Side-chain replacements in a minibinder against a bacterial HTH asnC-type protein

The surface covered by the binder consisted of a helical stretch of the target, a neighbouring strand and adjoining loop residues. It offered aromatic and aliphatic side chains for packing, charged side chains for salt bridges and backbone groups for hydrogen bonds. The target was a bacterial HTH asnC-type domain-containing protein, and the binder was a helical minibinder of 64 residues.

Target sequence: MKLDEKDLMLLDLLQQDANISNKEIADRVNLSMTPVYERIKKLMATSVLKQKVFLLDRRKLDLNLMVLVSISMEKHSNESALLFMEEIQKFPEVVECFHVTGAFDYQIKVMVRDVDHYHEFNFNKLATIKGIRHMESYFVMKEIVNTTRLPIFL

Starting binder sequence: MSERERSFRQRIKFLLEDVRRYKGTFPELAESAVRQLKRLYPKYAGRYPAFREVAEEAFRVLAQ

At the start, helix 1 of the binder lay across H119, F123 and A127 of the target helix and reached M135, S137 and F139 on the strand. Helix 2 met target V115, D116, H119, F123 and F139. All structures and outcomes here were computed, and they remain plausible predictions that no experiment has checked. Each trial altered the best design so far, called the incumbent, and was compared with it.

1. If I12->W were made, binding to the target would probably be compromised. In helix 1, I12 had rested against target F123, whereas the tryptophan variant could not be placed reliably on the target. The indole ring may have been too bulky for the space beside F123, and isoleucine was retained.

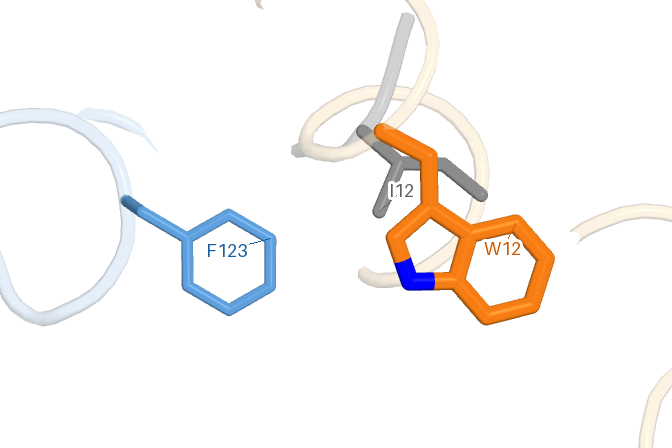
Binder replacement I12->W beside target F123, with the old side chain in gray, the new one in orange and the target residue in blue. Only one of the repeated predictions is pictured each time, with dashes for its possible hydrogen bonds; the text goes by what most predictions agree on, which may be fewer bonds.

2. As long as L29->I was included, the binder was predicted to outbind the incumbent by a wide margin. L29, in helix 2, had touched target V115, H119 and F139, and isoleucine kept V115 and F139 while releasing H119. Elsewhere, binder F14 gained packing against target I132 and H134, as did binder D18 against F139. Binder F26 left V115 and F139, and S32 no longer packed against D116. Moving the side-chain branch nearer the backbone apparently let helix 1 settle closer to the target strand. This variant became the incumbent.

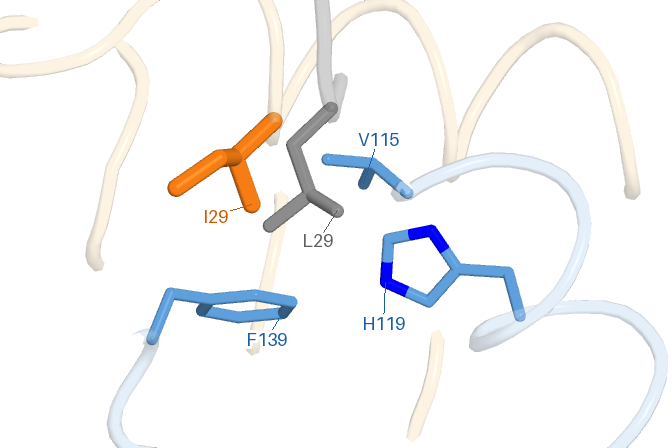
Binder replacement L29->I with target V115, H119 and F139.

3. What F26->H produced was tighter predicted binding. F26, in the loop between the first two binder helices, had by now come to lie against target M141, which the histidine only grazed. No added contact explained the gain, although a smaller, more polar ring may have suited this edge of the interface. H26 was carried forward with I29.

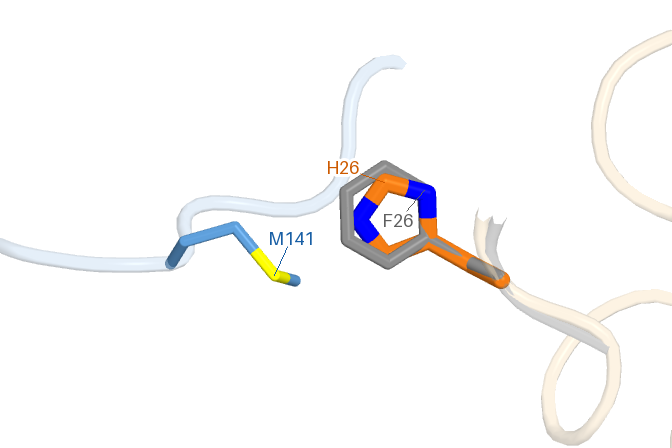
Binder replacement F26->H beside target M141.

4. The takeaway for L15->V was that predicted binding deteriorated. From helix 1, L15 had reached both H119 and F123 on the target helix, but valine made no lasting contact with the target. It was probably too short to span the gap, and leucine stayed.

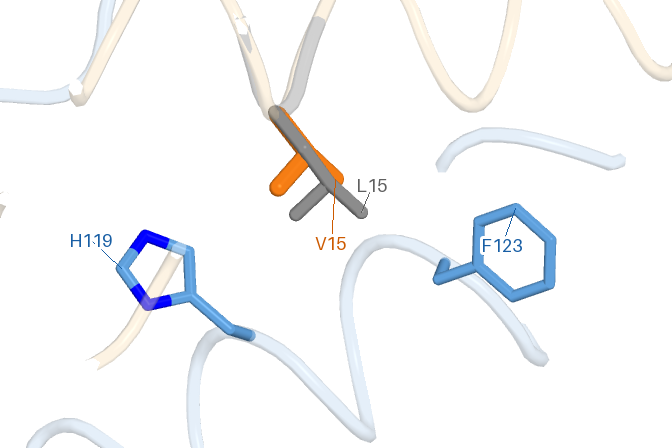
Binder replacement L15->V with target H119 and F123.

5. The double mutant carrying L15->I and Y22->K was expected to bind far less avidly than the incumbent. In helix 1, L15 had covered target H119 and F123, while Y22 had hydrogen-bonded to the backbone of target S137 and leaned on F139. No dependable bound arrangement emerged for the variant, which was set aside. Loss of the aromatic ring was a plausible cause, but its effect could not be separated from the altered branching at position 15.

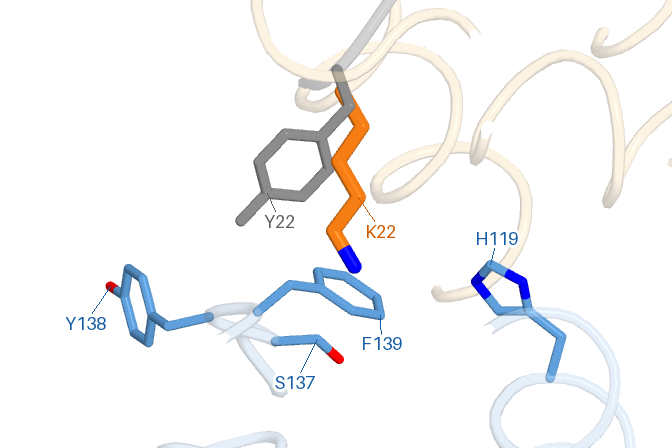
Binder replacement Y22->K, laid onto the earlier design's pose, with target H119, S137, Y138 and F139.

6. If Y22->M were made alone, binding would probably be severely compromised. Methionine preserved the packing against target F139 but lost the hydrogen bond to the S137 backbone. Hydrophobic contact therefore seemed insufficient here. Tyrosine, whose rigid ring can pack while holding a hydroxyl against the strand, was kept.

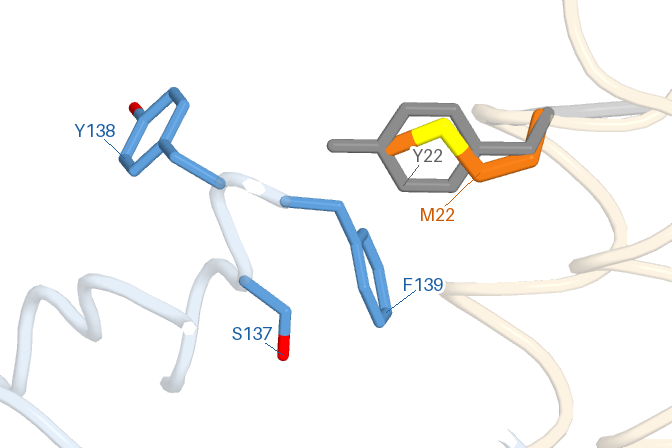
Binder replacement Y22->M with target S137, Y138 and F139.

7. With R11->K included, the binder was predicted to underperform the incumbent. R11, in helix 1, had hydrogen-bonded to the backbone of target F123 and lain along F123, A127 and T128. Lysine lost the hydrogen bond and the T128 contact, and binder L15 also slipped off F123. Since the charge was unchanged, the reach and hydrogen-bonding geometry of the guanidinium group probably mattered. Arginine remained.

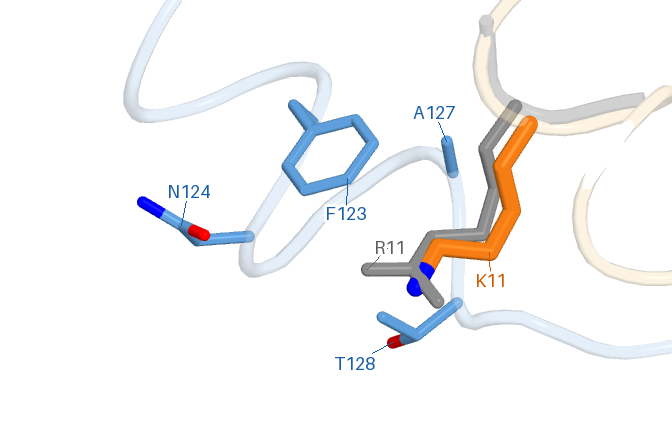
Binder replacement R11->K with target F123, N124, A127 and T128.

8. What R35->K produced was essentially unaltered binding in the model. Lysine at this helix 2 position maintained the salt bridge to target D116 and added some packing against it. In contrast to position 11, this site appeared to be served by either positive side chain. The incumbent kept R35.

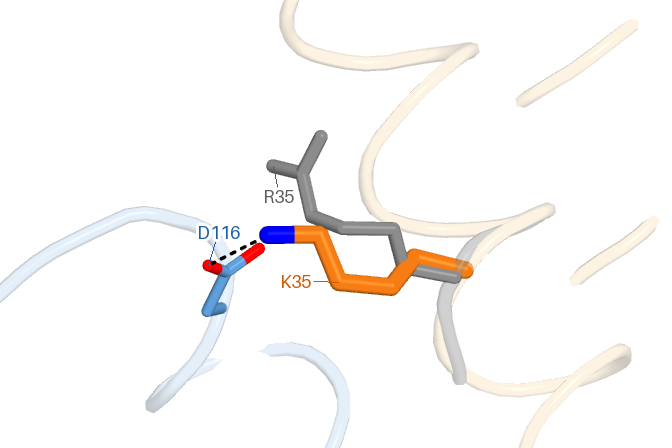
Binder replacement R35->K beside target D116.

9. For H26->R, the prediction was that binding deteriorated sharply. The loop histidine had made only glancing contact with target M141, yet with arginine the binder had no well-defined position on the target. So faint a contact could not account for the size of the loss. A long, positively charged side chain may have been unwelcome near the nonpolar target residues F139 and M141, and H26 stayed.

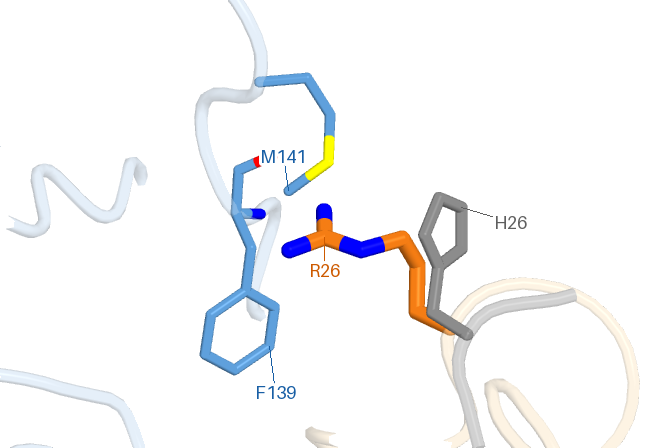
Binder replacement H26->R, laid onto the earlier design's pose, with target F139 and M141.

10. The D18->H mutant was expected to bind much less avidly than the incumbent. D18, in helix 1, had formed a hydrogen bond to target H119 and packed against H119 and F139, linking the target's helix and strand. The histidine variant gave no trustworthy complex. A compact carboxylate is a good partner for an imidazole, and a larger ring probably could not reproduce that fit. Aspartate was retained.

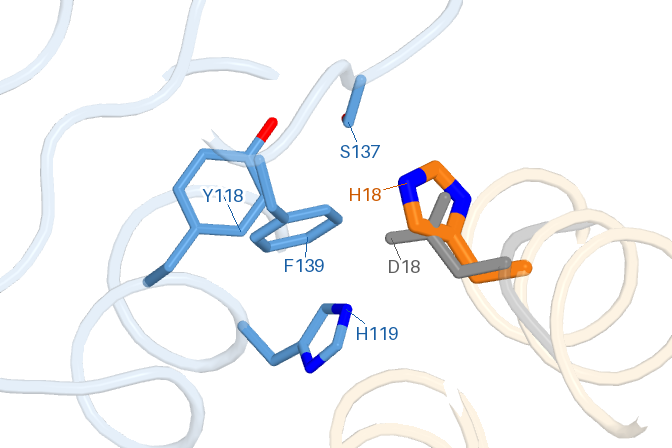
Binder replacement D18->H, laid onto the earlier design's pose, with target Y118, H119, S137 and F139.

11. If S32->M were made, binding would probably be greatly weakened. From helix 2, S32 had hydrogen-bonded to the backbone of target V115 and D116 and to the side chains of D116 and H119. Methionine kept only the packing against V115. Binder F14 also shifted from target I132 and H134 toward H119, N122 and F123, while L15 lost F123. The longer side chain seemed both to remove a polar anchor and to disturb the seating of helix 1, so serine remained.

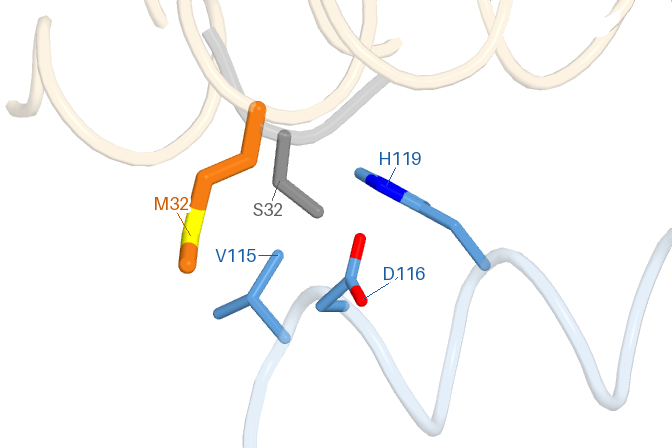
Binder replacement S32->M with target V115, D116 and H119.

12. With Q36->T in place, the binder was predicted to track the incumbent closely. Q36, in helix 2, had touched target H119 and E120, and the shorter threonine reached only H119. The E120 contact thus appeared to contribute little. The incumbent was unchanged.

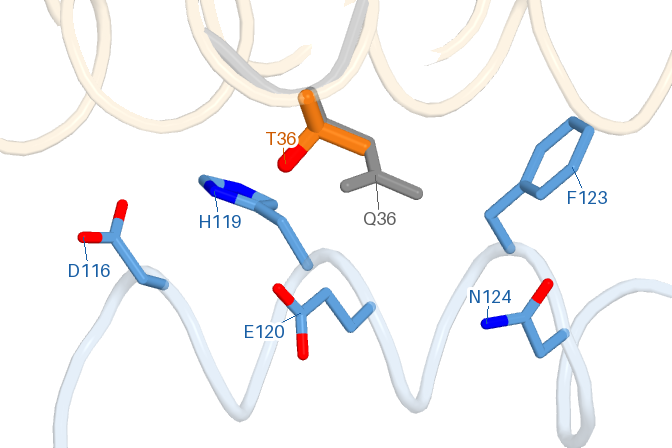
Binder replacement Q36->T with target D116, H119, E120, F123 and N124.

13. What L15->V and I29->L produced together was far weaker predicted binding. In the incumbent, L15 had met target H119 and F123, and I29 had met V115 and F139, but the variant could not be positioned with any certainty. The result agreed with trials 4 and 2, in which valine at 15 and leucine at 29 had each been the poorer choice. Neither replacement was kept.

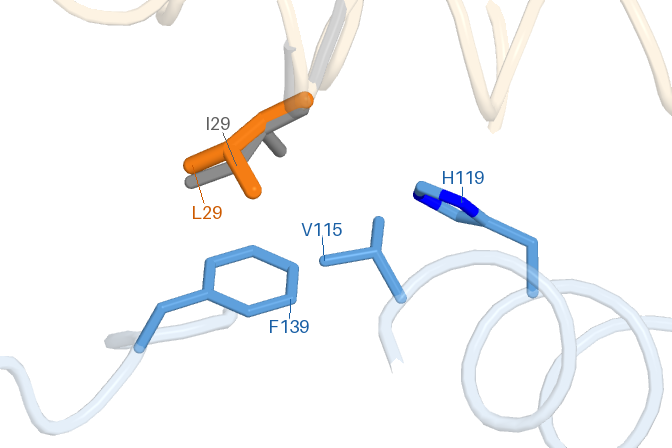
Binder replacement I29->L with target V115, H119 and F139.

14. The takeaway for L40->D was a decline in computed binding. Aspartate in helix 2 still touched target F123, as leucine had, and binder Q36 gained a contact with the same ring. The penalty probably came from holding a charged group, partly stripped of water, against a nonpolar surface. Leucine stayed.

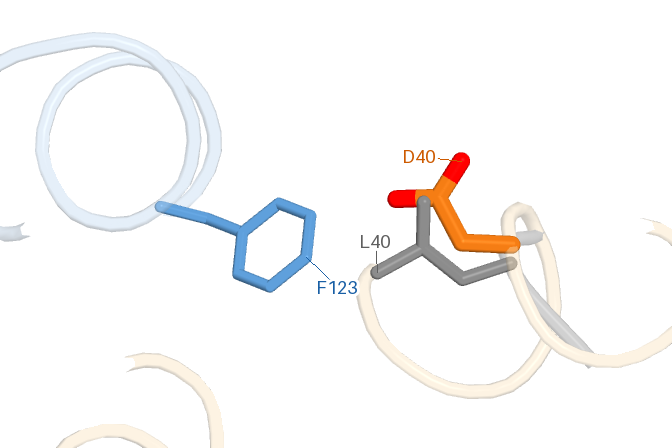
Binder replacement L40->D beside target F123.

15. The mutant combining I12->P and R39->K was expected to bind more avidly than the incumbent. Proline in helix 1 kept the contact with target F123, while in helix 2 the salt bridge from R39 to target E120 gave way to a marginal lysine contact. Binder Y44 and F51, in helices 2 and 3, now reached F123, and L15 gained target N122. Proline usually strains a helix, but here it may have let the binder close around F123. Neither replacement was tested alone, so the credit could not be assigned, and both entered the incumbent.

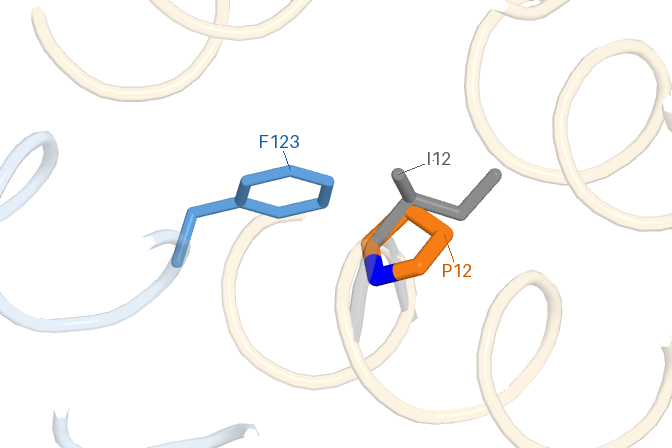
Binder replacement I12->P beside target F123.

16. As long as L40->A was the only change, the binder was predicted to perform about as well as the incumbent. Alanine still touched target F123. Binder Q36 gained contact with that ring as F8 lost it, and binder E3 packed against target K130. Read alongside trial 14, this suggested that position 40 tolerated a loss of bulk better than a negative charge. L40 was retained.

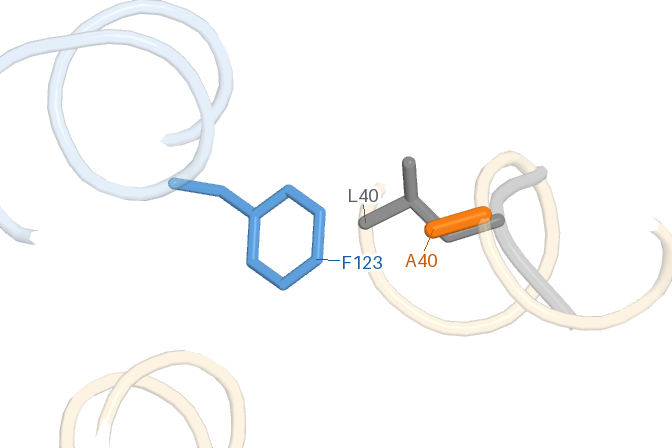
Binder replacement L40->A beside target F123.

17. If I29->M and F51->I were made together, binding would probably be compromised. Methionine preserved the helix 2 contacts with target V115 and F139, but isoleucine in helix 3 lost the hold that F51 had on target F123. Binder Y44 also left F123 and L15 left target N122, although E3 gained packing against K130. Thinner packing around F123 was a likely cause, but a cost from methionine could not be excluded. The incumbent stood.

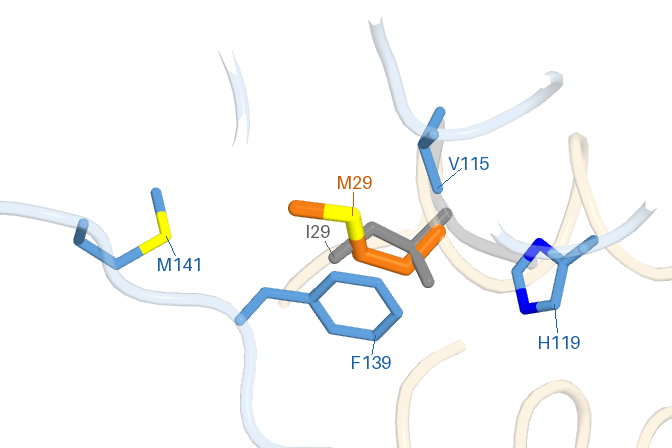
Binder replacement I29->M with target V115, H119, F139 and M141.

The best design overall was that of trial 15, which carried I12->P, F26->H, L29->I and R39->K. Its interface was modelled with confidence, and it was predicted to bind far better than the starting design.

Final binder sequence: MSERERSFRQRPKFLLEDVRRYKGTHPEIAESAVRQLKKLYPKYAGRYPAFREVAEEAFRVLAQ

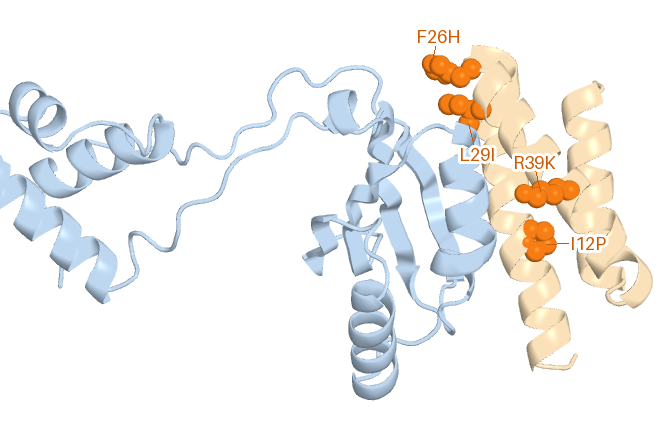
The whole final complex, with the target in pale blue, the binder in pale orange and the side chains that differ from the start as orange spheres.

Against this target, the predictions favored closely fitted nonpolar packing around F123 and across V115 and F139. At target F123, this meant leucine at binder position 15, leucine or alanine at 40, and the aromatic rings of Y44 and F51, which made contact when P12 and K39 were introduced together. At V115 and F139, it meant isoleucine at binder position 29, with histidine preferred nearby at 26.

The favored polar anchors were binder R11 for the target F123 backbone, D18 for H119, Y22 for the S137 backbone, and the small hydroxyl side chain of S32 for V115, D116 and H119. There was more latitude at binder position 35, which accepted lysine, and at 36, which accepted threonine. The predictions argued against tryptophan at 12, a shortened side chain at 15, arginine at 26, a negative charge at 40, and replacements that gave up an anchor's hydrogen bonds, even when its charge or some of its packing survived.